How does an antibody hold a surface where an exposed tryptophan and other nonpolar side chains lie among both positive and negative charges? This site on a thioredoxin family protein from Eubacteriales poses that problem: covering the nonpolar patch must not leave nearby charges without water or a partner.

Target sequence: MAVKQIDPKSFEAEVSRSELPVLLEFYASWCPRCAMMEDVLEQFTAEQSGRIKVYSMEEEQAAQLMEYYGVDRVPAFLAFYNGKVTGVIVGGTSKEALESMFRRK

Starting antibody Fv: VH: EVQLVESGGGLVQPGGSLRLSCAASGFTFSSYPMSWVRQAPGKGLEWVANISGKGIRTYYLDSLKGRFTISRDNAKNSLYLQMNSLRAEDTAVYYCARIDPDLGFALDPWGQGTLVTVSS VL: DIQMTQSPSSLSASVGDRVTITCRASQGIYKYLAWYQQKPGKAPKLLLYAADNLQSGVPSRFSGSGSGTDFTLTISSLQPEDFATYYCQQAFDVLTTFGQGTKVEIK

Predicted complex (target, then binder):
Amino acid sequence: MAVKQIDPKSFEAEVSRSELPVLLEFYASWCPRCAMMEDVLEQFTAEQSGRIKVYSMEEEQAAQLMEYYGVDRVPAFLAFYNGKVTGVIVGGTSKEALESMFRRK
Amino acid sequence: EVQLVESGGGLVQPGGSLRLSCAASGFTFSSYPMSWVRQAPGKGLEWVANISGKGIRTYYLDSLKGRFTISRDNAKNSLYLQMNSLRAEDTAVYYCARIDPDLGFALDPWGQGTLVTVSS
Amino acid sequence: DIQMTQSPSSLSASVGDRVTITCRASQGIYKYLAWYQQKPGKAPKLLLYAADNLQSGVPSRFSGSGSGTDFTLTISSLQPEDFATYYCQQAFDVLTTFGQGTKVEIK
């Protein structure tokens, strides 16, 4: 299942006001490390369908959001619940690490 | 023909500033990320900074953050490196290079370099 | 950061010798590795990209192999013009890094 891309104009509606938890990836088109995450994110998206919304945003579009959330490199993954960041991973990661950001402790 | 030509190097005192330029020709400059790489006399290559095609995203060698600023002017086909608070260890030949996605994001071509000497 | 370690730091060889230089990444970089040749007083020149692809205009005596963490540059029959320093570079991460270089000297 392909990961839907969003732009900054959609962030408030799709992420901040989402009724479901959200995973947001920041990525660069010129970053092979980011490209390697595509399969991981597609699998995560399929497995979490209906429970977690999954989006990606290209880094040049995301520059102000990245600054606001203190993220200085890609790939980066932010978990949102009720409009608040509940987890951050910077760098390449695994499906299990992404899942762990959404576990109730 | 794809070419990169650096300029702006020279002798500068410690604590001083210098702005390097790189003139690009023969390709659609705004479509390519760009890189600065330096080489101290008798030493190896050291990556300095990268910039995205639109110039919005920048990445730096950690030890240079806050002192060096990479930028570009896509209307002028030009890449820049602003170097502030220069130190003796910044003495090097500075190369600009194009990041080419079709070459596995390798650097091609390189400019011929411009020498920066930081000396009292 | 991803560290790149080249071996050896220098070597001497005769014209016609087979020369092998290795590069190790501190973590997996798939095949996103480039090799560069630099002659004294000149800019580096791209030899190989994506570990094993020969750049246009580079002689076929140069070849590359490897993926993941371990990579090799081979010169099958060393020529006098191959006297140079060789660098590997990981192009996998946005924070790109070079190996320390290998100087090849002709005996």

All structures and outcomes here are computed predictions, not measurements. Residues are numbered sequentially along each chain, and "heavy" and "light" mark the antibody's.

At the start, the heavy chain surrounds target Trp30 and reaches target Glu59 and Glu60, while the light chain meets target Cys31, Pro32, Arg33 and Met36. Each round edits the working design, the best so far, and is judged against it.

## Round 1: light 94

What does light V94T do in CDR-L3?

Result: Predicted binding is stronger, and the edit is kept. Valine touches target Cys31, while the similarly sized threonine also touches target Trp30, which may explain the gain.

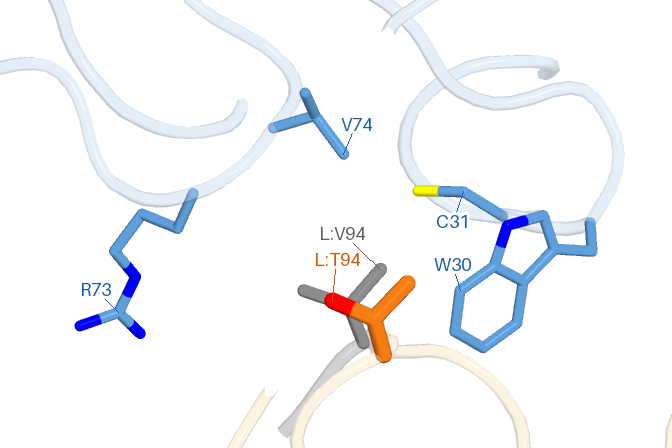
Light V94T is shown near target Trp30 and Cys31, with the old side chain gray, the new one orange and target residues blue. Each close-up shows one of several predicted models, with close polar atoms joined by dashes; the text follows the consensus of the predictions, so the two can differ.

## Round 2: light 52

Does removing a CDR-L2 charge with light D52S matter?

Result: Predicted binding is essentially unchanged, so aspartate stays. Neither side chain makes a lasting contact with the target.

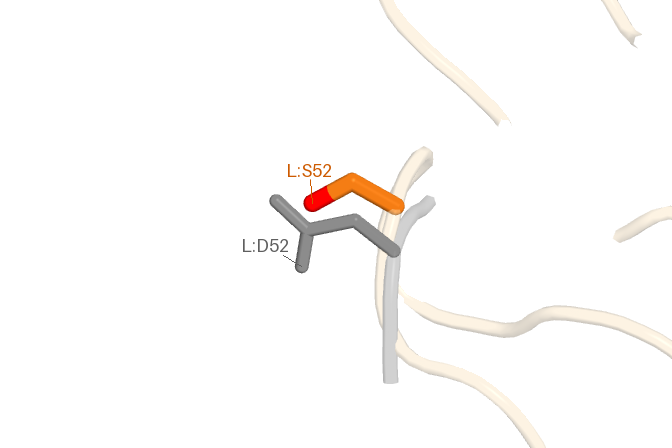
Light D52S is shown, with no target residue close enough to draw.

## Round 3: heavy 52

How does heavy S52N fare in CDR-H2?

Result: It underperforms in silico and is dropped. Asparagine keeps serine's contact with target Trp30 and a hydrogen bond to target Glu60. However, heavy Lys54 and Gly55 lose their backbone hydrogen bonds to that glutamate, although the lysine gains a salt bridge to it. The larger side chain may disturb the loop's fit.

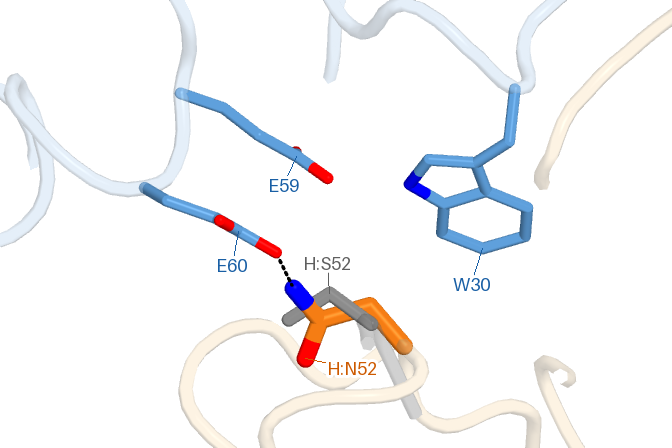
Heavy S52N is shown with target Trp30, Glu59 and Glu60.

## Round 4: heavy 56

What happens when heavy I56E brings an acid into CDR-H2?

Result: The edit is expected to enhance affinity and joins the working design. Like isoleucine, glutamate rests against target Glu60, but it adds a backbone hydrogen bond. Heavy Gly53 gains such a bond too, while heavy Gly55 loses one. Since like charges repel, the benefit may come from how the backbone settles.

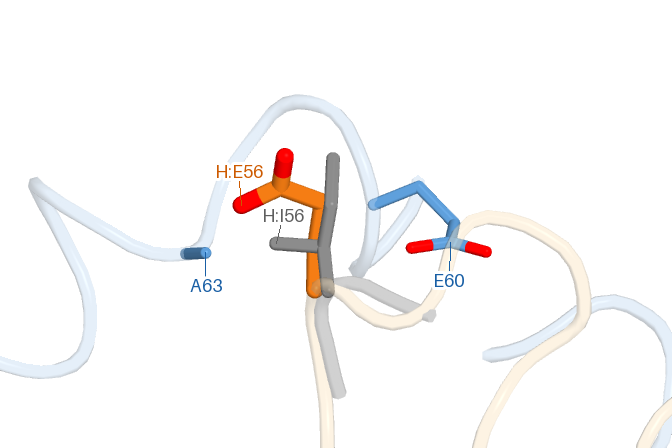
Heavy I56E is shown with target Glu60 and Ala63.

## Round 5: heavy 57

What follows from heavy R57Q, next along the loop?

Result: Predicted binding is far weaker, and arginine stays. It forms a salt bridge with target Glu59, hydrogen-bonds to the backbone of target Asp72 and lies against target Ala63 and Met66. The variant cannot be placed reliably, plausibly because glutamine lacks that charge and reach.

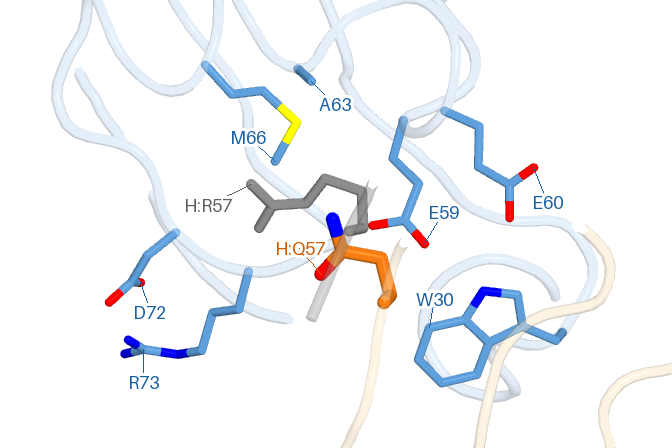
Heavy R57Q is shown with target residues including Glu59, Ala63, Met66 and Asp72.

## Round 6: light 32

What is the effect of removing a CDR-L1 hydroxyl with light Y32F?

Result: The edit is predicted to weaken binding and is set aside. Phenylalanine keeps tyrosine's contact with target Pro32 and adds one with target Met36, so the contacts do not explain the loss.

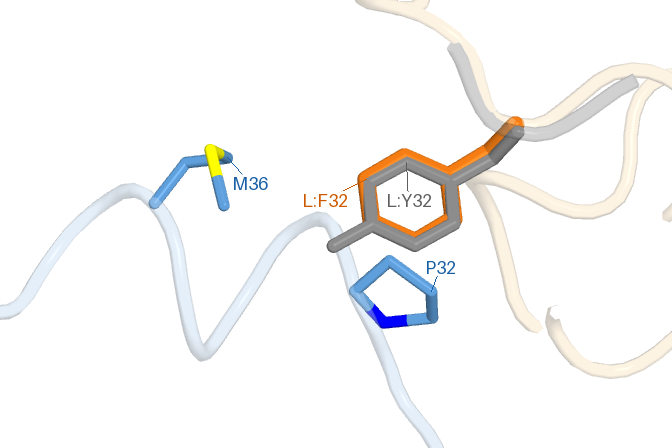
Light Y32F is shown with target Pro32 and Met36.

## Round 7: heavy 56

How does the charge reversal heavy E56R compare?

Result: It underperforms in silico, so glutamate remains. Arginine retains the contacts with target Glu60 and adds a hydrogen bond to that residue's backbone. The contacts leave this loss unexplained, and simple charge pairing would suggest the opposite.

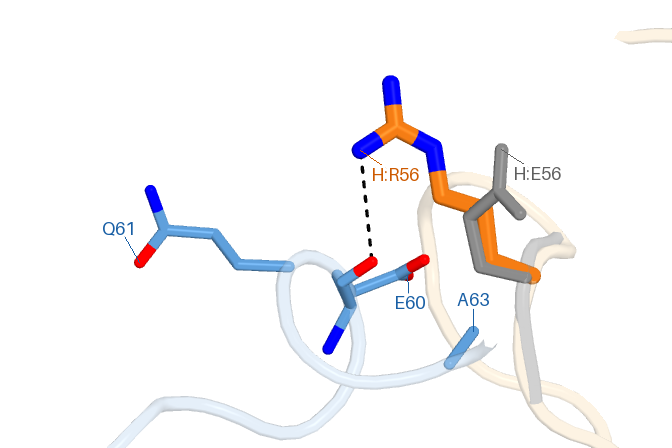
Heavy E56R is shown with target Glu60, Gln61 and Ala63.

## Round 8: light 94

What does an aromatic ring do in light T94F?

Result: It is expected to reduce affinity sharply, and threonine stays. Threonine nestles against target Trp30 and Cys31, whereas the variant has no dependable predicted arrangement. The ring is probably too bulky for this space.

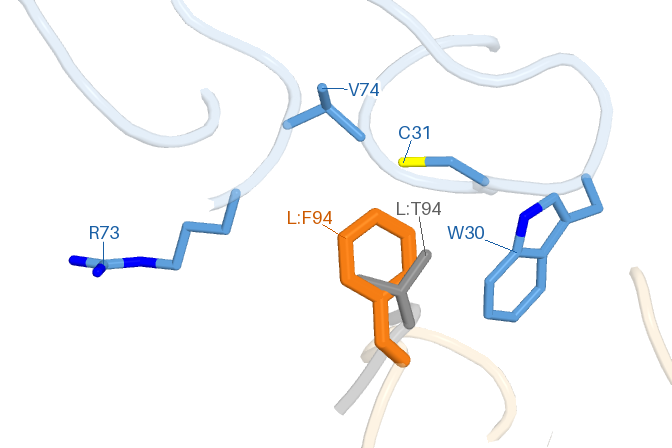
Light T94F is shown with target Trp30, Cys31, Arg73 and Val74.

## Round 9: light 94

And a small acid, with light T94D?

Result: Predicted binding is much weaker, so the edit is dropped. The modelled complex is too uncertain to read. Aspartate is close to threonine in size, so the likely cost is a charge partly buried beside target Trp30 and Cys31.

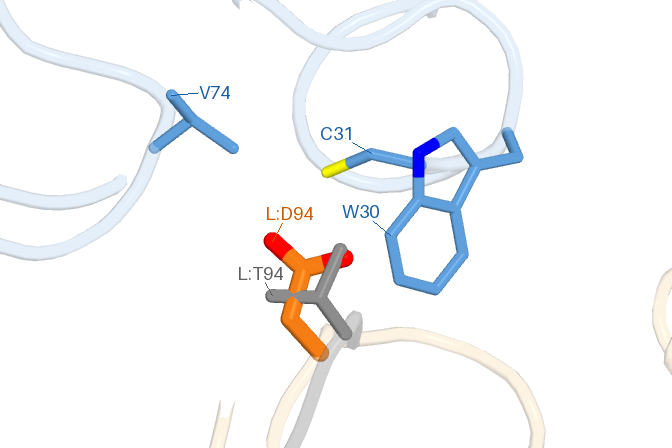
Light T94D is laid onto the earlier design's pose, with target Trp30, Cys31 and Val74.

## Round 10: light 93

What comes of exchanging acid for amide with light D93N in CDR-L3?

Result: The variant underperforms greatly in silico, and aspartate is retained. Aspartate forms a salt bridge with target Arg33, while the variant finds no trustworthy placement. Because asparagine has nearly the same shape, the missing charge is the probable cause.

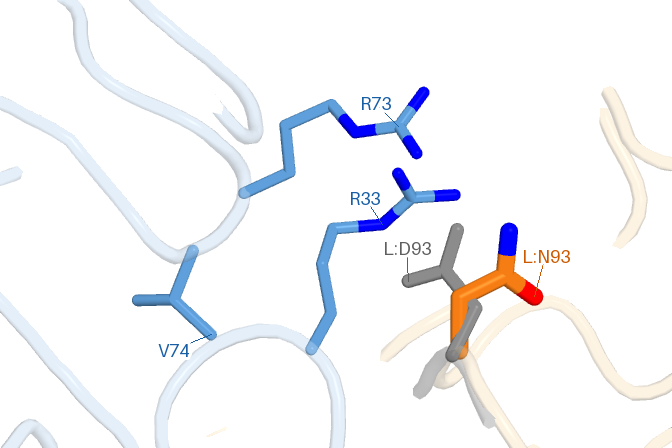
Light D93N is laid onto the earlier design's pose, with target Arg33, Arg73 and Val74.

## Round 11: heavy 56

What if heavy E56G removes the side chain?

Result: Predicted binding is weaker, and glutamate stays. Glycine keeps the backbone hydrogen bond to target Glu60 but no longer rests against it. Lost packing or a floppier loop could be responsible.

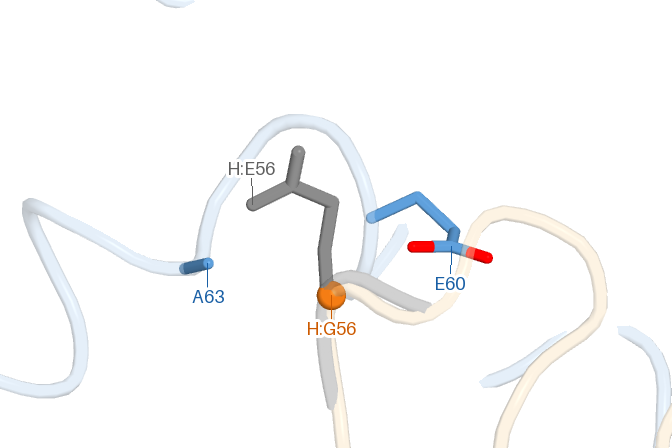
Heavy E56G is shown with target Glu60 and Ala63.

## Round 12: heavy 56

How does a polar ring fare in heavy E56H?

Result: Expected affinity is about the same, leaving the working design unchanged. Histidine preserves glutamate's contacts with target Glu60 and adds hydrogen bonds to it, without evident benefit. A negative charge therefore seems unnecessary here.

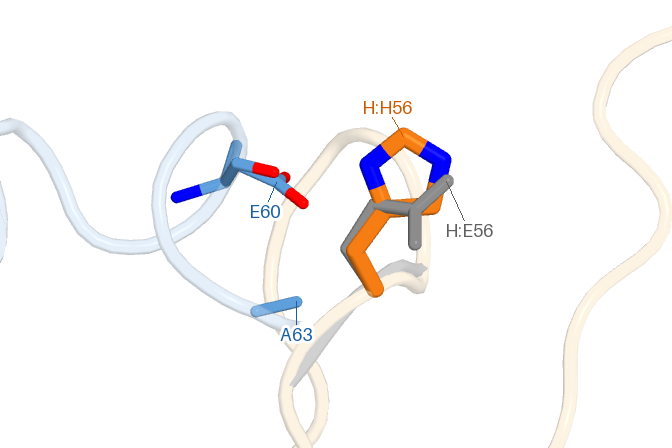
Heavy E56H is shown with target Glu60 and Ala63.

## Round 13: heavy 53

What does heavy G53P do within CDR-H2?

Result: It is predicted to strengthen binding greatly and is carried forward. Glycine's backbone hydrogen bond to target Glu60 disappears, and proline only grazes target Trp30 and Glu60. Heavy Gly55 regains its backbone bond to that glutamate, while heavy Tyr59 loses contact with target Arg73. These exchanges hardly explain so large a gain. Proline restricts the backbone and may hold the loop in a shape suited to the site.

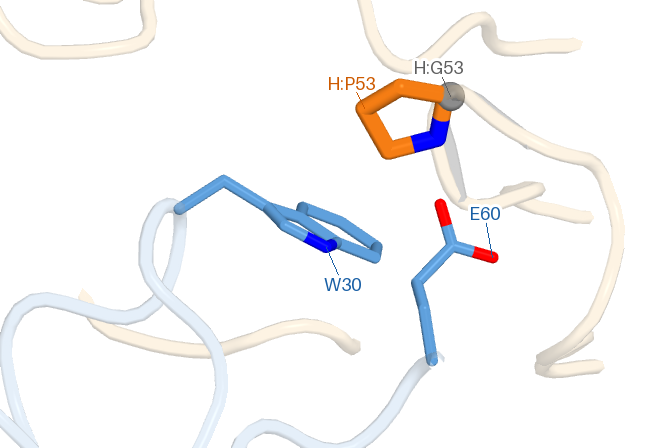
Heavy G53P is shown with target Trp30 and Glu60.

## Round 14: heavy 52

What changes when heavy S52A removes a hydroxyl?

Result: Predicted binding holds roughly level, and serine stays. Alanine loses the hydrogen bond to target Glu60 but still touches it and target Trp30, and heavy Arg57 gains contact with that glutamate. Taken with the asparagine result, this suggests that small size matters more than the hydroxyl.

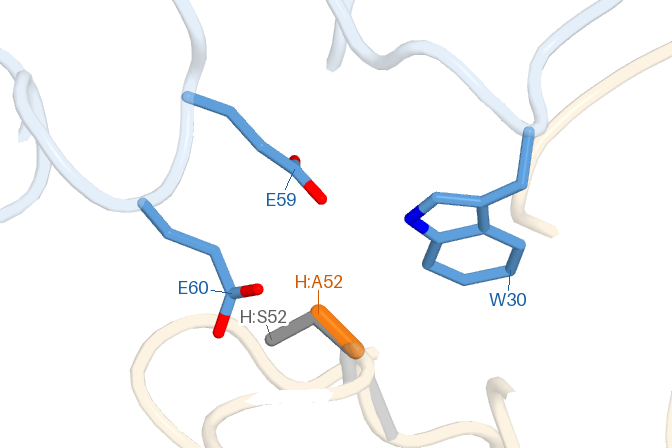
Heavy S52A is shown with target Trp30, Glu59 and Glu60.

## Round 15: heavy 59

How does heavy Y59S, also in CDR-H2, compare?

Result: It is expected to reduce affinity substantially and is not kept. Tyrosine lies against target Trp30 and hydrogen-bonds to target Glu59, whereas serine makes no steady contact, presumably being too short. Heavy Asn50 also loses touch with target Trp30, and light Leu95 with target Arg73.

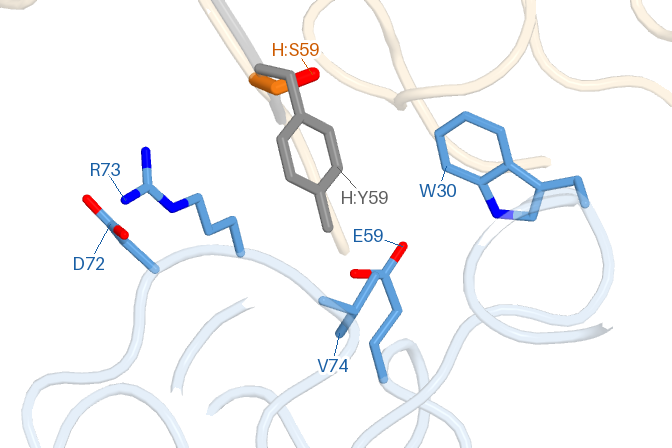
Heavy Y59S is shown with target residues including Trp30, Glu59 and Arg73.

## The final design

The best design combines light V94T + heavy I56E + heavy G53P. It far outperforms the start in silico, and its interface is predicted with confidence.

Final sequence: VH: EVQLVESGGGLVQPGGSLRLSCAASGFTFSSYPMSWVRQAPGKGLEWVANISPKGERTYYLDSLKGRFTISRDNAKNSLYLQMNSLRAEDTAVYYCARIDPDLGFALDPWGQGTLVTVSS VL: DIQMTQSPSSLSASVGDRVTITCRASQGIYKYLAWYQQKPGKAPKLLLYAADNLQSGVPSRFSGSGSGTDFTLTISSLQPEDFATYYCQQAFDTLTTFGQGTKVEIK

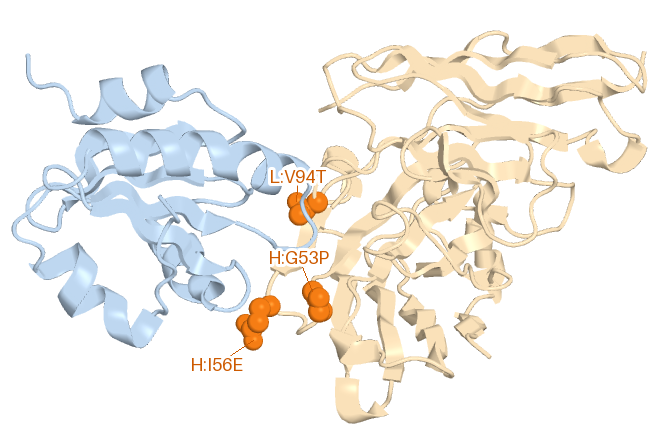
The final complex is shown with the target pale blue, the binder pale orange and the side chains that differ from the start as orange spheres.

## What this target wants

The predictions favor a snug enclosure for target Trp30, flanked by matched charges. Heavy Tyr59 supplies a ring for that tryptophan and a hydrogen bond to target Glu59. Heavy Arg57 pairs with target Glu59, and light Asp93 with target Arg33. Heavy Pro33, Ile99 and Phe105 also line target Trp30, and light Phe92 covers target Pro32, Arg33 and Met36, though these positions are untested.

Around target Glu60, the predictions favor a small residue at heavy 52, proline at heavy 53, and glutamate or histidine at heavy 56 over isoleucine, arginine or glycine. They prefer compact, neutral threonine at light 94 and tyrosine over phenylalanine at light 32.

For predicted affinity, the main things to avoid are neutralizing the salt bridges at heavy 57 and light 93, removing the ring at heavy 59, and placing bulk or a negative charge at light 94.